Student: The target is a rhodanese-related sulfurtransferase from Campylobacter, possibly just one domain of it.

Its sequence is: MNNLKLIQNWYASKCDGEWEHEYGLTLETVDNPGWWIEIDGESGKKPIKINIDRDDEDWFFINATENELKGSCGAENLEELLEYVVKWLMD

The starting minibinder, 68 residues long, is: MNFSDKELDEIFKELEELINAEKVSKKKAKKVLKRGSRVVKDKDVSPFIRRIFRKIMRRLIKKLVEQN

Here is the predicted structure of the unmutated complex.
Amino acid sequence: MNNLKLIQNWYASKCDGEWEHEYGLTLETVDNPGWWIEIDGESGKKPIKINIDRDDEDWFFINATENELKGSCGAENLEELLEYVVKWLMD
Amino acid sequence: MNFSDKELDEIFKELEELINAEKVSKKKAKKVLKRGSRVVKDKDVSPFIRRIFRKIMRRLIKKLVEQN
């Protein structure tokens, strides 16, 4: 609950009539099955790199730089993925 | 069975080539992942082979996440 609200508040705070035409957040499904997330348009964030692969149903990968985040996870790992996304966005 | 041994080998090699390339476009990776998905969902393909494909597909996803 809190993670989705935090992400929504972050997005709303970035929108200024210019930023949202170039940058944003994409969340989609991918074959394997799983989730894919991309966020761009940030700056000065603390990088995060995570590589967890426990089994076919329990895995997630995150690569967040100072400016952008890419991540992916298994079908049931979305909440865990979003916890790290929020950590990066709120750092 | 919807796949010959040759077809399985070709899909697996394409996945390996993308993993080993310097950089891979998300569009191309999604196309090859879809082909791998057809193997994974085919119940006439052995569970062992389907697991091998699931693992190499995750390696490609990891590469996409980690590349610049």

What is the site like?

Tutor: Target strands present the aromatics W36, W59 and F61 among acidic residues, including E28, D31, E38, D53 and D56. The binder's second and third helices lie against them. All structures and outcomes here are computed, by comparing predicted interfaces, and none is measured. Residues are the binder's unless I assign them to the target. Each design is built on, and compared with, the best so far: the reference.

Student: Would K26L, K55A and K62R be a gain or a loss for binding?

Tutor: Neither one, by prediction. On helix 2, L26 gives up salt bridges to target E28 and E38 but still rests against target W36. On helix 3, R62 keeps lysine's partners, and A55 loses only a marginal contact.

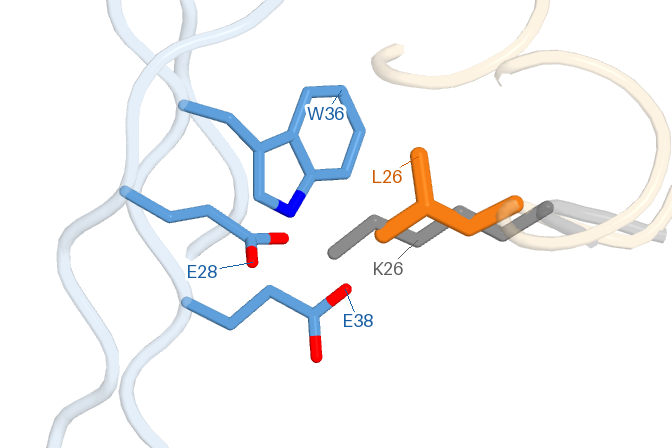
K26L, old side chain gray and new orange, with target E28, W36 and E38 in blue. Only one of the repeated predictions is pictured each time, with dashes for its possible hydrogen bonds; the text goes by what most predictions agree on, which may be fewer bonds.

Student: Do K26H, K30R and K34I improve binding, or are they a liability?

Tutor: They're a predicted liability. R30 still pairs with target E28, but H26 loses both salt bridges and I34 loses one to target D31. K41 takes over that aspartate, apparently without making up the difference.

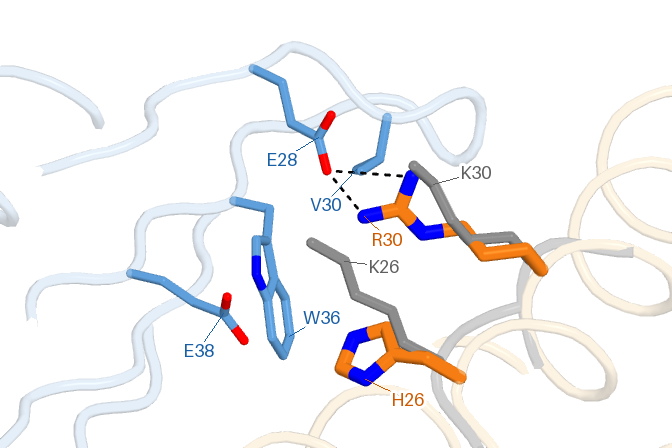
K26H and K30R with target E28, V30, W36 and E38.

Student: Tell me plainly whether K26E, K34Y and L64Q help or harm.

Tutor: They harm modelled binding. Q64 stays against target W36, but E26 and Y34 disengage, and K30 loses target E28. Glutamate at 26 may be repelled by the acids that lysine attracts.

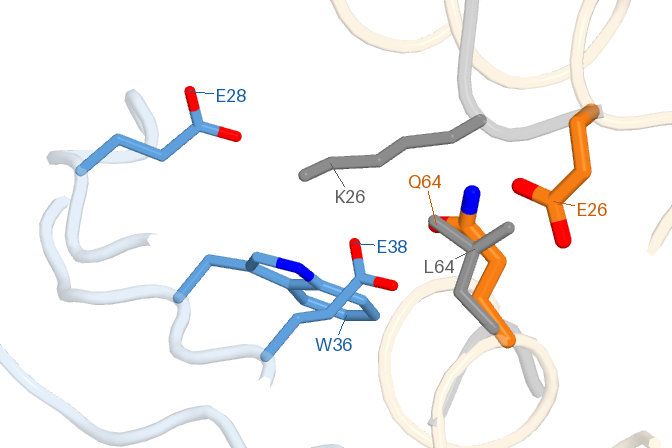
L64Q and K26E with target E28, W36 and E38.

Student: What happens to affinity with R51K, R58L and V65M?

Tutor: Predicted affinity falls sharply, and the binder has no reliable placement. In the reference, R58 pairs with target D53 and D56, while V65 nestles among target W36, F61 and G71. Lost charge or added bulk could be responsible.

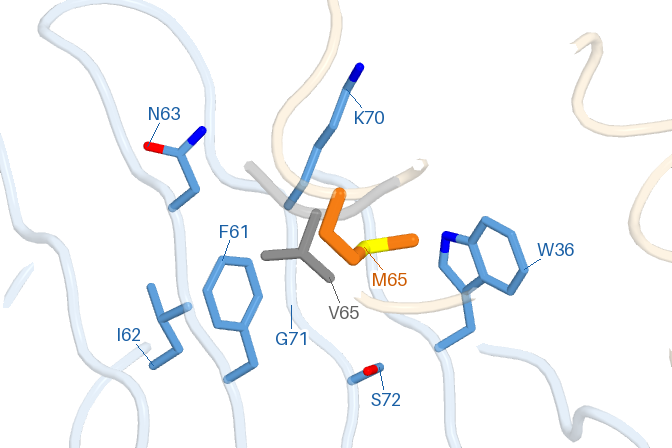
V65M with target W36, F61 and G71.

Student: Would K26R, L33Q, V65S and E66M be a gain or a loss?

Tutor: A large predicted loss, with no trustworthy pose. Serine offers little of valine's hydrophobic surface, and methionine removes a negative charge beside target K49, but their effects cannot be separated.

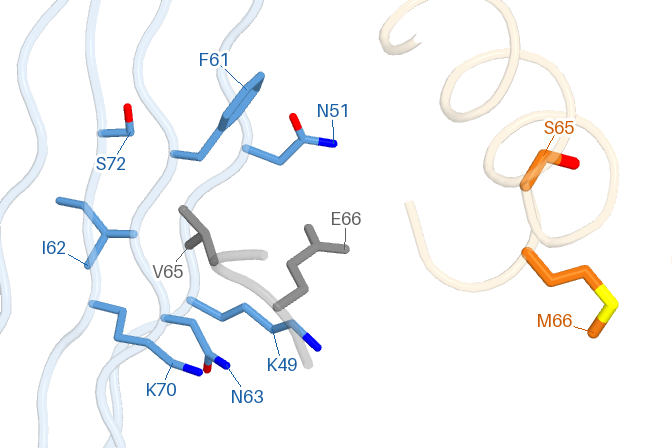
V65S and E66M overlaid on the reference pose, with target K49, F61 and N63.

Student: Do K26L, R51S and K55A improve binding, or are they a liability?

Tutor: Neither; they're predicted to be neutral. L26 retains target W36, and S51 only grazes target D56, arginine's former partner. The salt bridges from 26 and 51 seem dispensable.

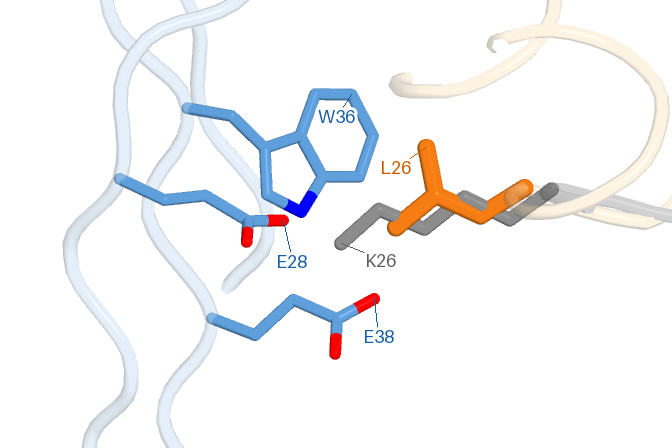
K26L with target E28, W36 and E38.

Student: Do K30H, K34W and V65W help or harm?

Tutor: They harm predicted binding badly, leaving the pose uncertain. The lysines that pair with target E28 and D31 are gone, and tryptophan may be too large for valine's niche.

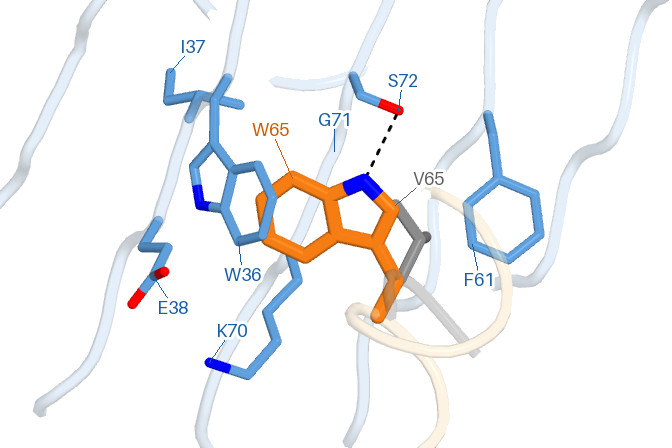
V65W with target W36, F61 and G71.

Student: What happens to affinity with K30N, L33R and V65Q?

Tutor: Computed affinity falls steeply. Q65 gains hydrogen bonds to target F61, K70 and S72, yet I61 leaves target W59 and F61, and N30 loses target E28. Burying a polar group costs it its water, so the new bonds may not repay the lost packing.

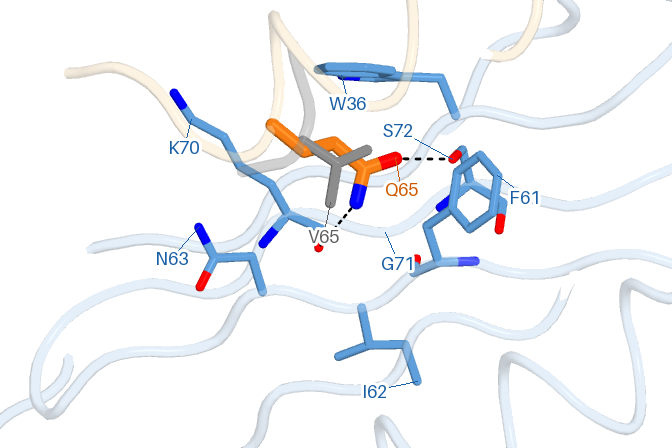
V65Q with target W36, F61, K70 and S72.

Student: Would K30R, R58L, K62M and V65W be a gain or a loss?

Tutor: A large predicted loss, so the starting design remains the reference. No dependable pose shows why, but removing R58's charge and crowding position 65 are again plausible causes.

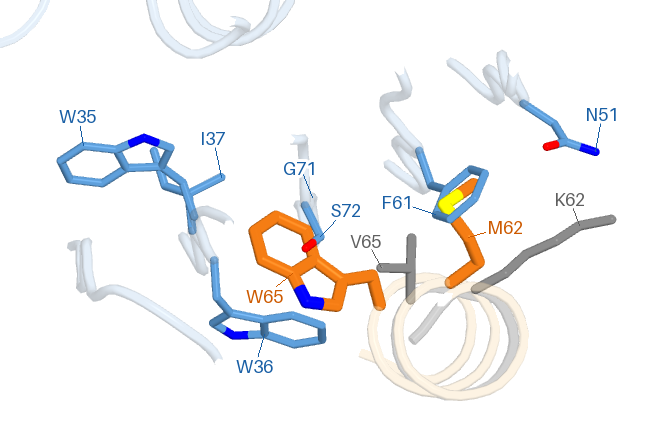
V65W and K62M overlaid on the reference pose, with target W36, N51 and F61.

Student: Do R35K, M57Q and K62R improve binding, or are they a liability?

Tutor: They improve predicted binding, making this the reference. The substituted residues explain little: 35 stays off the interface, Q57 loosens against target N32, and R62 keeps target N51 and F61. Elsewhere R51 loses its salt bridge, but S37 bonds to target D31's backbone, R54 pairs with target E57, and R58 reaches target F61, suggesting a better overall fit.

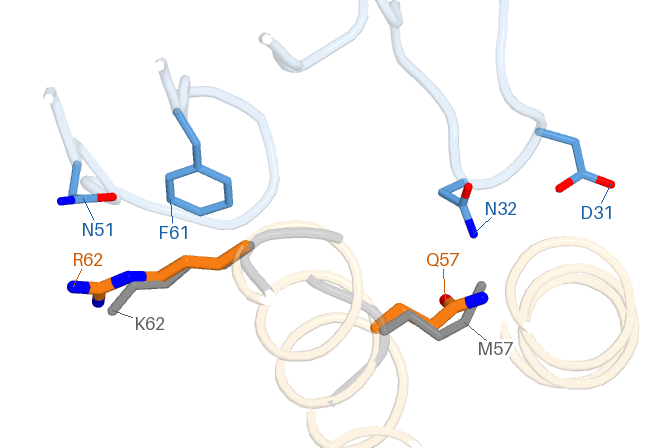
K62R and M57Q with target N32, N51 and F61.

Student: Tell me plainly whether K41D, I61L and N68Q help or harm.

Tutor: They help modelled binding, and all three carry forward. L61 trades target F61 for target V30 while keeping target N32 and W59. Leucine branches farther from the backbone, which may suit this hydrophobic patch. D41 and Q68 shed only faint contacts, though they could share the credit.

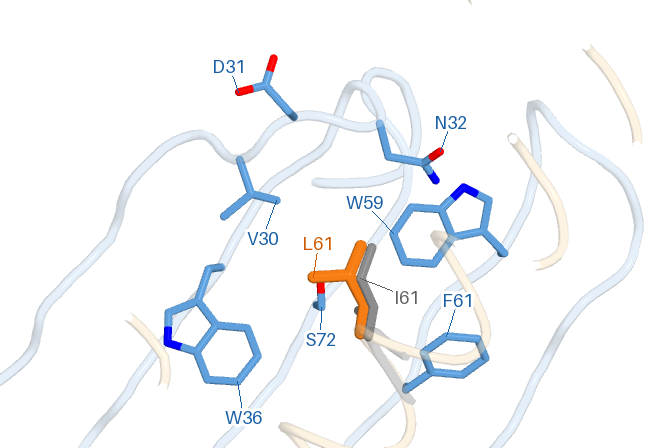
I61L with target V30, N32, W59 and F61.

Student: What happens to affinity with K26L, Q57M and R62K?

Tutor: Predicted affinity holds steady, and the reference stays. L26 again keeps target W36 without the salt bridges. M57 and K62 preserve their positions' contacts, so both sites appear to accept either residue.

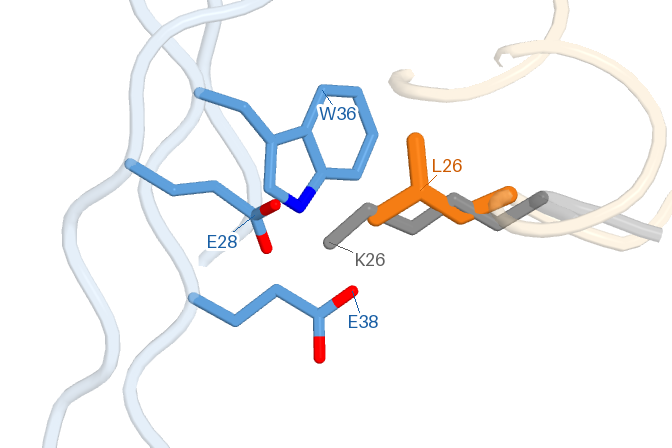
K26L beside target E28, W36 and E38.

Student: Would K26I, R51K and R58Y be a gain or a loss?

Tutor: A large predicted loss. Y58 still lies against target D56 and W59 but cannot form arginine's salt bridges to target D53 and D56. Since 26 and 51 tolerate other substitutions, 58 is the likeliest cause.

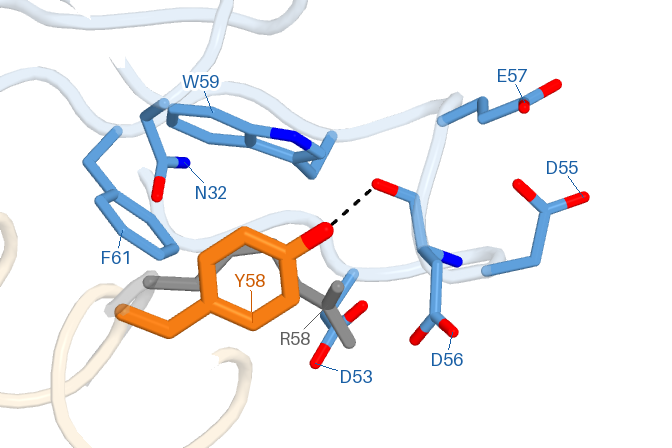
R58Y with target D53, D56, W59 and F61.

Student: Do R54K, R58Q and E66P improve binding, or are they a liability?

Tutor: They're a severe predicted liability, with no settled pose. Glutamine lacks R58's charge, and proline could disrupt the helix end, where E66 makes a backbone hydrogen bond with target N63.

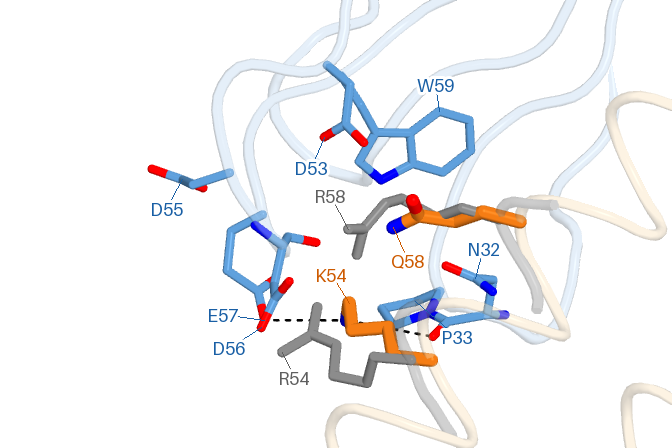
R58Q and R54K with target D53, D56, E57 and W59.

Student: Do K26L, K28D, R51S and R59Q help or harm?

Tutor: They help predicted binding, and all four enter the reference. S51 turns a glancing contact with target D56 into a hydrogen bond, Q57 bonds to target N32, and L61 joins L26 on target W36. K26L and R51S also appear in a neutral design, so the changed background may matter, or D28 and Q59, though neither holds the target.

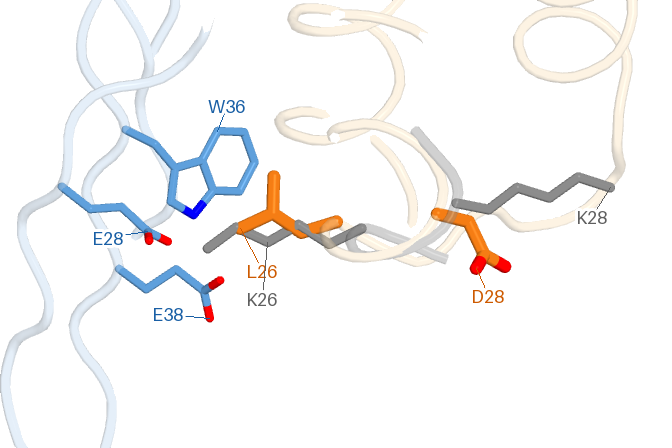
K26L and K28D with target E28, W36 and E38.

Student: What happens to affinity with K31I, V40A and D44F?

Tutor: Expected affinity holds steady, so these aren't kept. None of the positions engages the target before or after. S51's hydrogen bond disappears, suggesting that it contributes little.

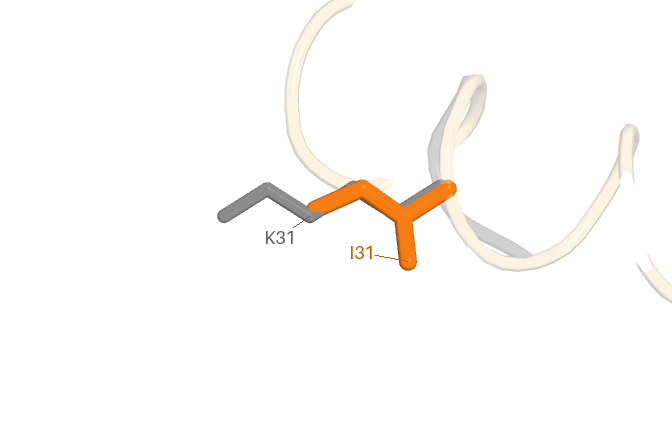
K31I, with no target residue near enough to draw.

Student: Would K30I, L33E, K55R and Q57H be a gain or a loss?

Tutor: A large predicted loss. H57 keeps the hydrogen bond to target N32, but I30 forfeits the salt bridge to target E28, and E33 puts an acid near target D31, which S37 no longer rests against. Helix 2 probably matches this acidic surface less well.

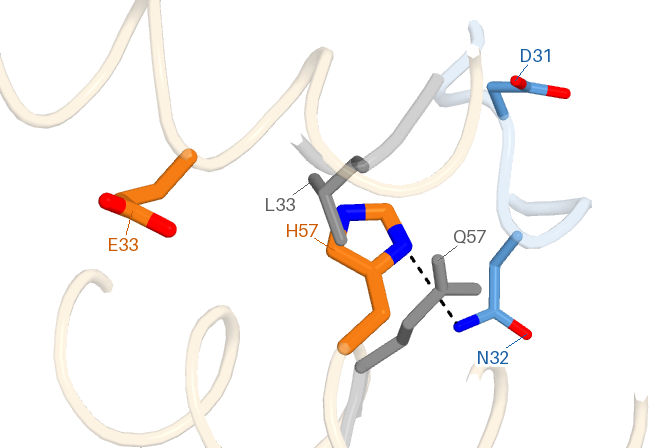
Q57H and L33E with target D31 and N32.

Student: Do L26K, K30R, S51T and R58M improve binding, or are they a liability?

Tutor: They're a major predicted liability, even though K26 restores its salt bridges. M58 keeps target W59 and F61 but loses target D53 and D56, while L61 slips off target V30 and W36. Hydrophobic packing alone seems insufficient at 58.

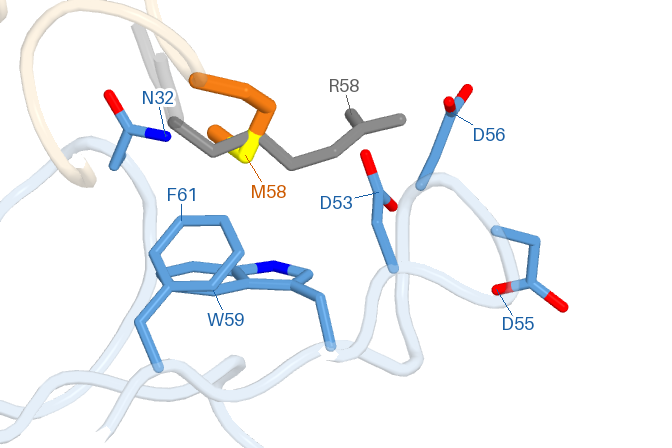
R58M with target D53, D56, W59 and F61.

Student: Tell me plainly whether N2H, L18K and R50Q help or harm.

Tutor: Neither, really, in the predictions, and the reference stands. All three positions remain off the interface, and contacts only shuffle around target D31 and N32.

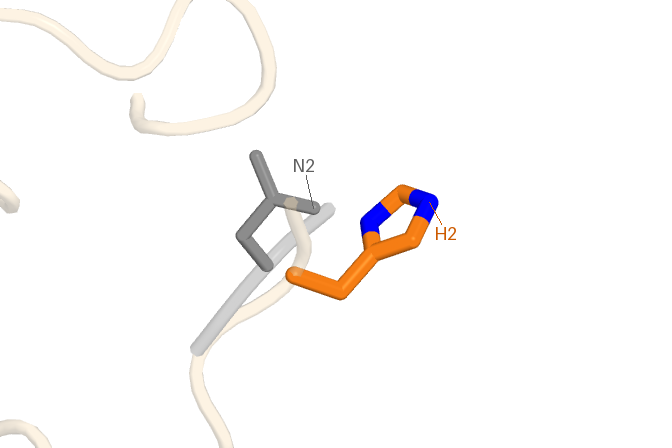
N2H, with no target residue near enough to draw.

Student: Which design is best overall?

Tutor: The one carrying K26L, K28D, R35K, K41D, R51S, M57Q, R59Q, I61L, K62R and N68Q. Its interface is confidently modelled, and its predicted binding is far better than the starting design's.

Its sequence is: MNFSDKELDEIFKELEELINAEKVSLKDAKKVLKKGSRVVDDKDVSPFIRSIFRKIQRQLLRKLVEQQ

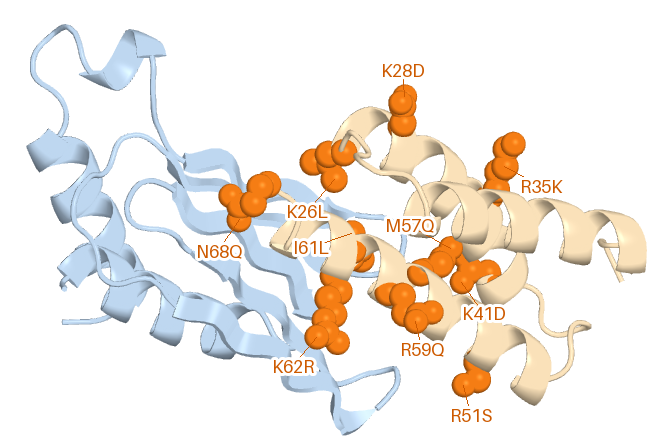
The final complex, target pale blue and binder pale orange, with side chains that differ from the start as orange spheres.

Student: What does this target want from a binder?

Tutor: The predictions favor arginine at 58, whose charge meets target D53 and D56 while its long side chain lies against target W59 and F61. They also favor compact, hydrophobic valine at 65. Every design replacing either fares far worse, although always with other substitutions present.

Around these, the favored design covers target W36 with leucines at 26, 61 and 64, and answers target E28, D31 and E57 with the positive charges of binder K30, K34 and R54. Positions 26, 51, 57 and 62 allow some variety. The predictions argue against an uncharged residue at 58, a bulky or polar one at 65, stripping charge from 30 and 34, and placing acids at 26 or 33, opposite the target's own.